Researcher: The target is a HAD-IIIA family hydrolase from a Bacteroidota bacterium, possibly just one domain of it: MFQFGDKIKAILFDIDGVLTDGSITLDAQGEEVKSFHVRDGQLIRFMQEKGIVFGTISGRKSTAAETRMKALKIDFVRLGQEDKLDAYVQFKKEFKLKDENIVYLGDDVIDIPIFKEVGLAIAPADASPFVLPHVKHQTRKPGGRGVLREVIDALILERGWNIWGEDRPGIGFKR

The starting design is a 69-residue minibinder: MSYDFSPEDRRIIEAAARRYARELRREGITEKRARKARAALSRELWARGFDLEQMLYAWEVFYEEYKRQ

Predicted complex (target, then binder):
């Protein structure tokens, strides 16, 4: 597993190449169309109830990304962010987090400044080879195929958090 | 099935899950202790090369074992 340890309290992620496969699809009007994997969203509220903060920092802005982040109720959303480190500092201040509390999921060279700061840096299976020296782990899933969910599942399994509800004593999933 | 729980892997996973469940019963079942036992079971299976789906299966066996009277 990724060895999150006891200090991880937040998952911060890029969108393109992490939640998506990195494709830029434009419709006839030039608007971006994005495809998101449904599993990336399914356990976010469960994790928030366990005290995990979710944030995203993206260099790109699109209505598709805004709509998805709002639907998932992500705690911190910064899109169109040219300087990702500035947004990262704001994220830490807003949620009173230290670097050691944060997992960052990113896939390309723009993510390297954050990788160098966070407690745990993770890249998707198909991330740019230039980021590999700066991450501790890669997911088995490539971008757009459930990368965030793989990280969530691994954290749940490491922490022993019950996902099945109260009707299974000792395996409760609370809402 | 190309990837599945071979009979040997299934036995290993089930034996580990049942061991942790029996220890939990011996100590007294609380959610805090059950959480620690599930976490420890996951770490053991990961160290032995099992994947996330196999660890989730182990959690199902763990639940079934300590529910058994």

Where do they meet?

Modeller: Helices 2 and 3 of the binder rest against the target's helix around Leu157, the following loop from Gly160 to Trp164, and Met1. The structures and binding effects discussed here all come from prediction, not experiment.

Researcher: What does replacing the binder's tyrosine 66 with phenylalanine do?

Modeller: Tyr66, in helix 3, has no stable contact with the target. The variant ranks about level with the start, which remains the current lead. Phenylalanine makes no lasting contact either, so the hydroxyl seems dispensable.

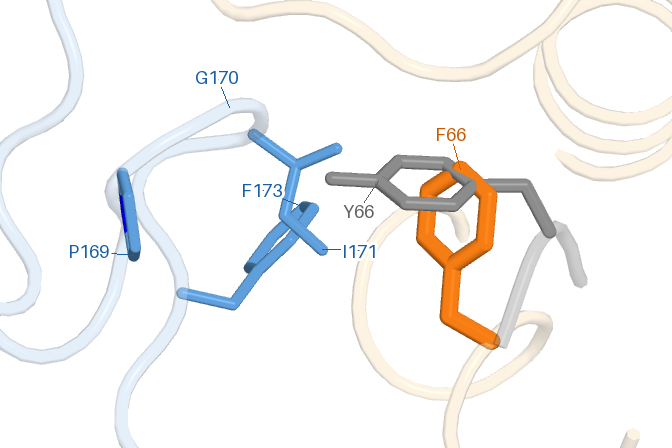
Binder tyrosine 66 (gray, old) to phenylalanine (orange, new), with target Pro169, Gly170, Ile171 and Phe173 (blue). Dashes in these pictures mark polar contacts in a single prediction; the discussion ignores those that don't recur across predictions.

Researcher: And alanine 34 to valine with glutamate 60 to valine?

Modeller: Ala34, in helix 2, makes no lasting contact, while Glu60, in helix 3, lies against the target's Trp164. Computed binding goes down sharply, and no reliable pose emerges. Valine's branching suits helices poorly, which may contribute, but neither replacement can be singled out.

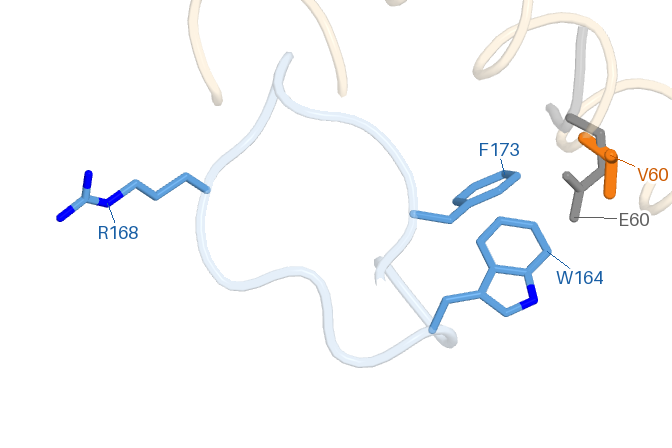
Binder glutamate 60 to valine, with target Trp164, Arg168 and Phe173.

Researcher: What about arginine 38 to glutamine, leucine 52 to lysine and glutamate 60 to threonine?

Modeller: Arg38, in helix 2, hydrogen-bonds to the target's Gly160 backbone and touches Asn162. Leu52, in helix 3, covers the target's Ala154 and Leu157, and Glu60 meets its Trp164. This variant ranks far lower, again without a trustworthy pose. A charge on that nonpolar patch could be costly, as could losing arginine's reach.

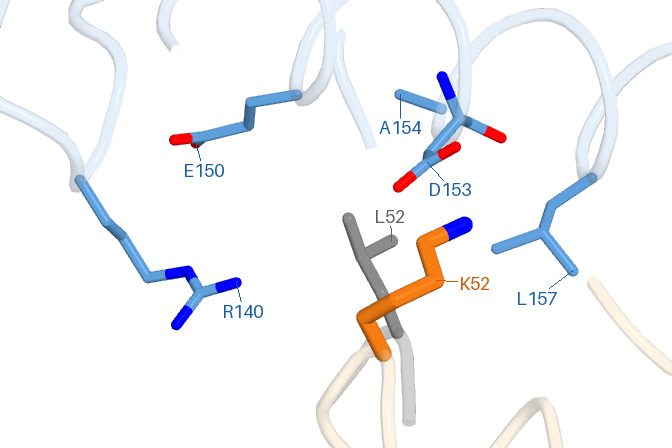
Binder leucine 52 to lysine, overlaid on the earlier pose, with target Asp153, Ala154 and Leu157.

Researcher: Suppose we change glutamate 31 to tyrosine, tyrosine 63 to glycine and tyrosine 66 to leucine?

Modeller: Glu31, in helix 2, only grazes the target's Asn162, and neither helix 3 tyrosine holds a contact. Predicted binding is weaker. The pose moves: Tyr31 meets the target's Glu166 and hydrogen-bonds to its Asp167, and Arg38 forms a salt bridge with that same Glu166. These gains don't explain the drop, though glycine may loosen helix 3.

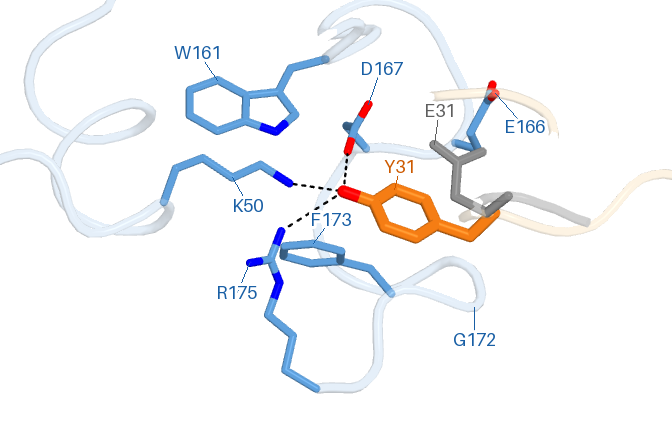
Binder glutamate 31 to tyrosine, with target Glu166 and Asp167.

Researcher: How about glutamate 31 to aspartate, leucine 52 to alanine and leucine 56 to isoleucine?

Modeller: Both leucines, in helix 3, sit on the target's Leu157, with Leu52 also on Ala154, while Glu31 skims its Asn162. The combination is predicted to diminish binding. Asp31 loses touch, Ala52 scarcely reaches the target, and Ile56 meets the target's Trp164 instead. Thinner cover over its Leu157 is a plausible cause.

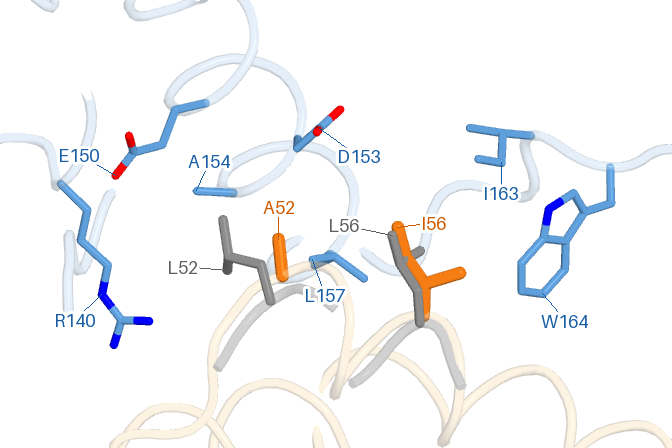
Binder leucine 56 to isoleucine and leucine 52 to alanine, with target Ala154, Leu157 and Trp164.

Researcher: Does alanine 39 to valine matter?

Modeller: Ala39, in helix 2, brushes the target from Leu157 to Gly160. Computed binding is essentially unchanged, so alanine stays. Valine brushes the same stretch, and gains and losses elsewhere appear to cancel.

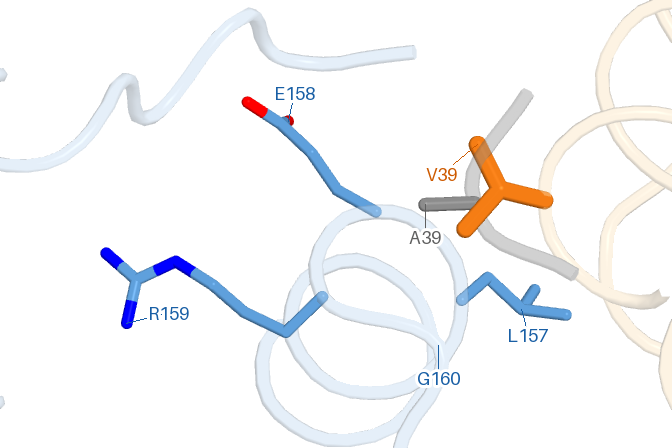
Binder alanine 39 to valine, with target Leu157 through Gly160.

Researcher: What happens with alanine 34 to phenylalanine and leucine 56 to tyrosine?

Modeller: Ala34 has no steady partner, and Leu56 rests on the target's Leu157. The pair ranks lower. In a shifted pose, Phe34 meets the target's Phe173, and Tyr56 hydrogen-bonds to the backbone of its Trp161 and Ile163. The binder's Arg35 and Arg38 lose their hydrogen bonds to the target backbone. The shift may cost more than it gains, but either ring could be driving it.

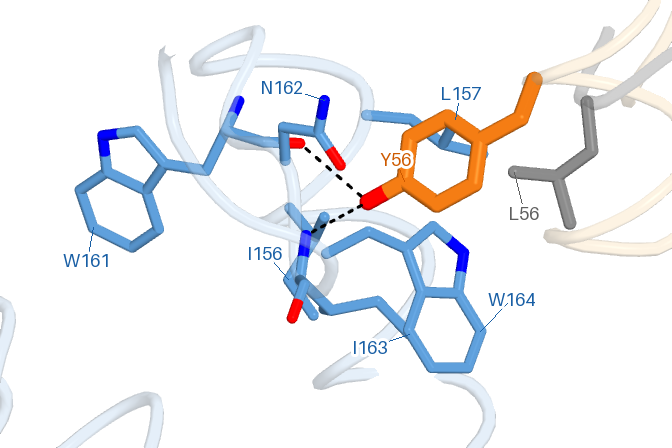
Binder leucine 56 to tyrosine, with target Leu157, Trp161, Ile163 and Trp164.

Researcher: And arginine 35 to glutamate alone?

Modeller: Arg35, in helix 2, hydrogen-bonds to the target's Arg159 backbone and lies against Gly160 and Trp161. The replacement is predicted to boost binding, making this variant the current lead. Glu35 keeps the packing without the hydrogen bond, and the binder's Arg38 settles onto target Gly160. A negative charge probably suits the nearby target Lys50 and Arg159, although no salt bridge appears in this variant.

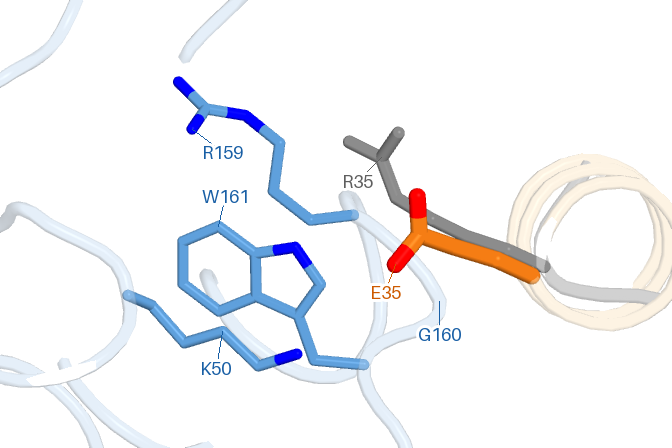
Binder arginine 35 to glutamate, with target Lys50, Arg159, Gly160 and Trp161.

Researcher: From there, what do tryptophan 46 to valine and tryptophan 59 to tyrosine do?

Modeller: Trp46, in helix 2, touches the target's Met1. Trp59, in helix 3, spans its Ile156, Leu157, Gly160, Trp161 and Trp164. Predicted binding is much weaker. Val46 still reaches the target's Met1, and Tyr59 hydrogen-bonds to its Leu157 backbone, but the pose slips and the binder's Ser42 and Met55 stop packing against that leucine. Shrinking both rings together likely unsettles the fit.

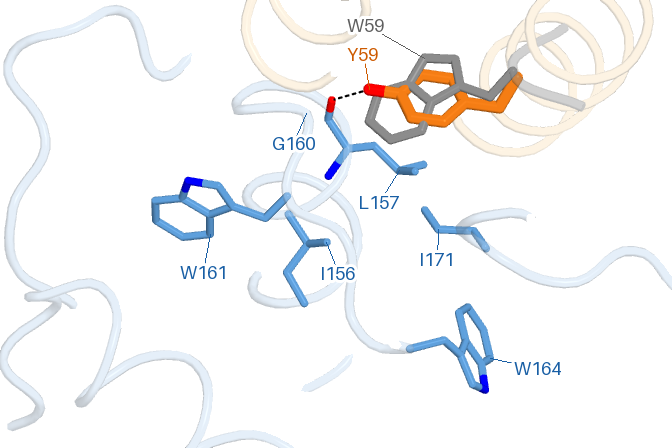
Binder tryptophan 59 to tyrosine, with target Leu157, Trp164 and Ile171.

Researcher: What of arginine 43 to histidine with tyrosine 63 to asparagine?

Modeller: Arg43, in helix 2, just reaches the target's Glu158, and Tyr63 now grazes its Glu166. Computed binding goes down. His43 lies against target Glu158, while Asn63 skims target Asn162. The contacts explain little, though asparagine is a poor helix former.

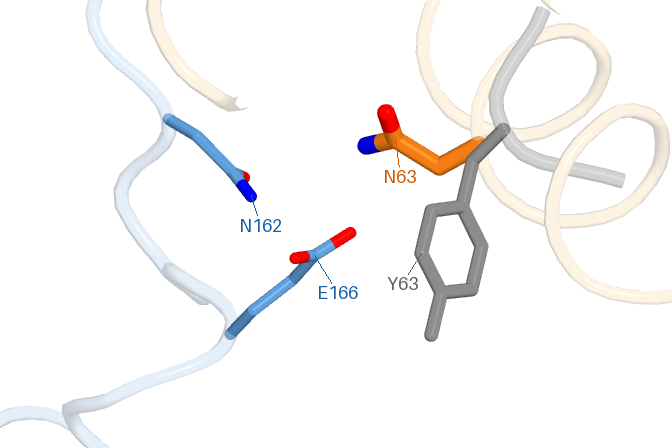
Binder tyrosine 63 to asparagine, with target Asn162 and Glu166.

Researcher: Take leucine 52 to proline, methionine 55 to leucine and tryptophan 59 to leucine.

Modeller: All three original helix 3 residues touch the target's Leu157, and Met55 also meets its Met1. The variant ranks far lower. Pro52 hardly engages, Leu55 keeps only target Leu157, and Leu59 only target Trp164. Much packing disappears, and proline may distort the helix.

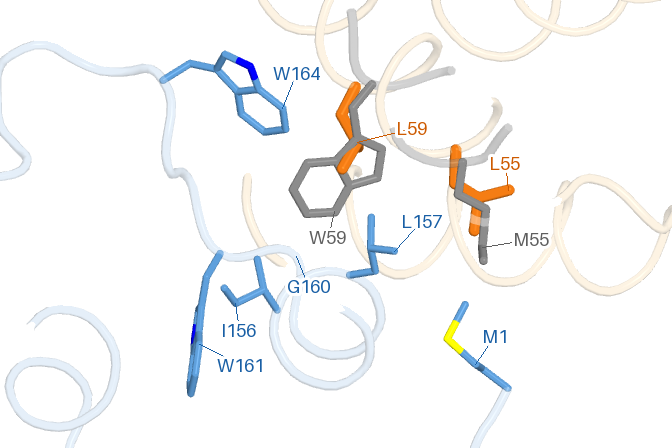
Binder tryptophan 59 to leucine and methionine 55 to leucine, with target Met1, Leu157 and Trp164.

Researcher: And glutamate 31 to aspartate, leucine 52 to isoleucine and tryptophan 59 to tyrosine?

Modeller: Glu31 is peripheral, Leu52 covers the target's Ala154 and Leu157, and Trp59 spans its helix end and loop. These replacements are predicted to diminish binding greatly. Asp31 loses contact, Ile52 trades target Ala154 for Asp153, and Tyr59 holds only target Leu157, with a backbone hydrogen bond. Losing the loop contacts with little in return may be the cause.

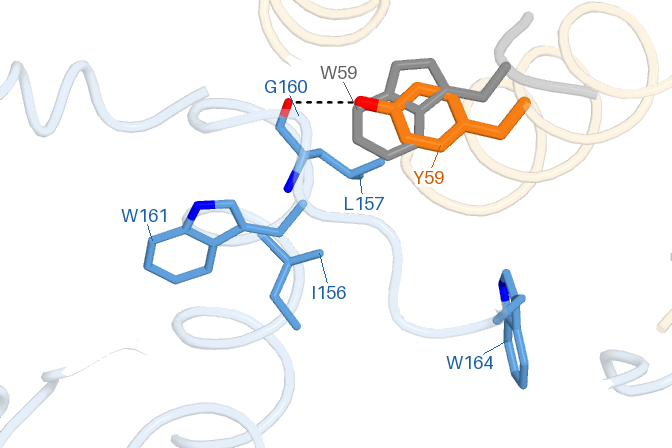
Binder tryptophan 59 to tyrosine, with target Leu157, Trp161 and Trp164.

Researcher: How do leucine 52 to tyrosine, methionine 55 to leucine and leucine 56 to tyrosine fare?

Modeller: The original trio surrounds the target's Leu157, also touching its Ala154 and Met1. Predicted binding is stronger, and all three join Glu35 in the current lead. Leu55 preserves methionine's contacts. Tyr52 hydrogen-bonds to the target's Glu150, and Tyr56 to its Asp153, while both cover more surface. Tyrosine seems suited to a nonpolar patch edged with acids, though the credit is shared. Tyr56 ranked lower alongside Phe34, so its context evidently matters.

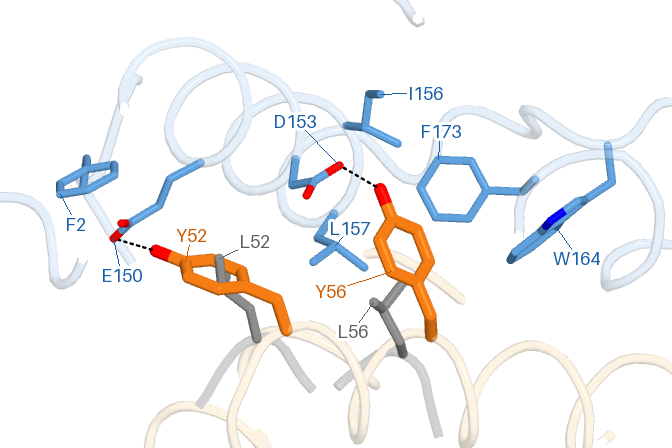
Binder leucine 52 to tyrosine and leucine 56 to tyrosine, with target Glu150, Asp153 and Leu157.

Researcher: What about tryptophan 59 to histidine, glutamate 60 to glutamine and phenylalanine 62 to histidine?

Modeller: Trp59 retains its broad footprint, Glu60 now only skims the target's Gly170, and Phe62, also in helix 3, has no stable contact. Computed binding goes up, so the current lead takes all three. His59 touches just target Leu157, Gln60 rests on target Trp164, and His62 stays clear. The binder's Glu35 gains a salt bridge to target Lys50. Perhaps the new tyrosines make a large residue at 59 unnecessary, but no replacement is isolated here.

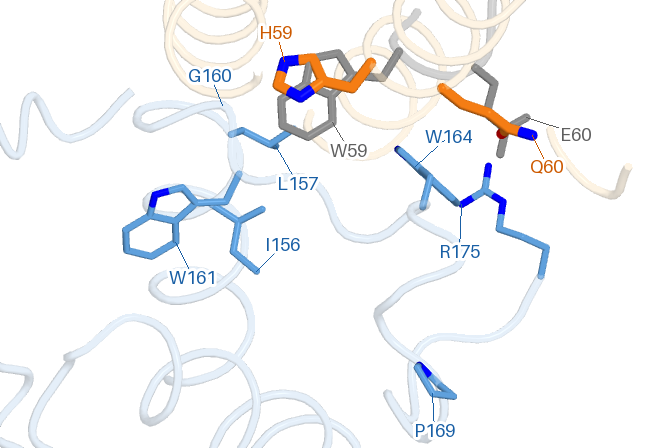
Binder tryptophan 59 to histidine and glutamate 60 to glutamine, with target Leu157 and Trp164.

Researcher: What does tyrosine 52 to alanine show?

Modeller: Tyr52 covers the target's Met1, Glu150, Ala154 and Leu157, hydrogen-bonding to the glutamate. The variant ranks lower, so tyrosine stays. Ala52 only grazes target Asp153 and Leu157, the Glu35 salt bridge disappears, and the binder's Leu55 and Tyr56 lose some packing. This lone replacement suggests Tyr52 both grips the target and steadies the pose.

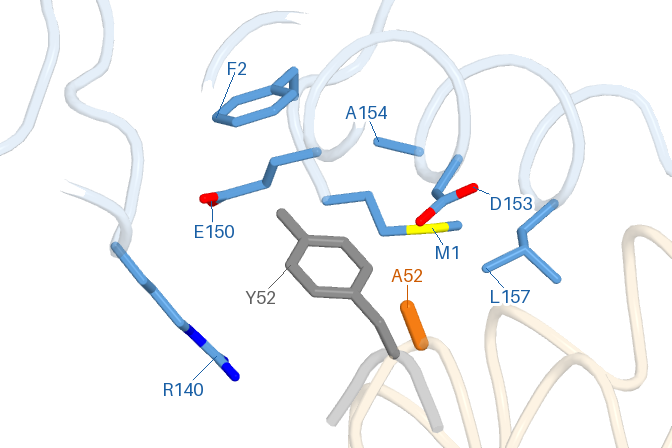
Binder tyrosine 52 to alanine, with target Met1, Glu150, Ala154 and Leu157.

Researcher: And tyrosine 63 to leucine with tyrosine 66 to glutamate?

Modeller: Tyr63 by now lies against the target's Asn162 and Trp164, while Tyr66 still lacks a partner. The pair is predicted to boost binding, and this variant becomes the current lead. Leu63 keeps the same contacts, Glu66 makes none, and the binder's Ser42 regains packing on target Leu157. That leaves the gain largely unexplained, though both new residues favor helices.

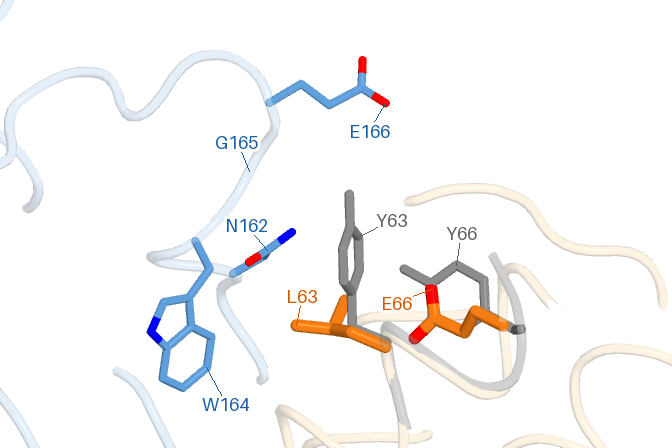
Binder tyrosine 63 to leucine and tyrosine 66 to glutamate, with target Asn162 and Trp164.

Researcher: Which design comes out best overall?

Modeller: That one, which ranks far higher than the start and has a confidently predicted interface: MSYDFSPEDRRIIEAAARRYARELRREGITEKRAEKARAALSRELWARGFDYEQLYYAHQVHLEEEKRQ

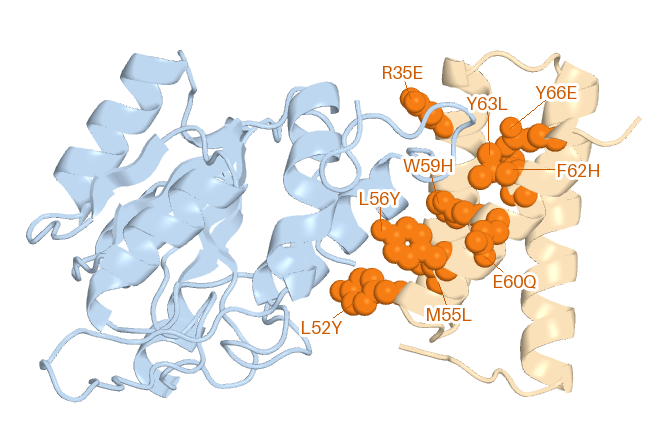
The final complex, with the target pale blue, the binder pale orange and side chains differing from the start as orange spheres.

Researcher: So what does this target want from a binder?

Modeller: The predictions favor enclosing the target's Leu157 with the binder's Tyr52, Leu55, Tyr56 and His59, with the tyrosine hydroxyls reaching target Glu150 and Asp153. On helix 2, they favor an acid at 35 near target Lys50, keeping Arg38 and Ser42 for hydrogen bonds to the target backbone, and keeping Trp46 against target Met1 and Arg140. Gln60 and Leu63 supply packing against target Trp164.

They disfavor alanine at 52. With less certainty, because the replacements came in groups, they also disfavor lysine or proline at 52, tyrosine or leucine at 59, valine or threonine at 60, and glycine or asparagine at 63.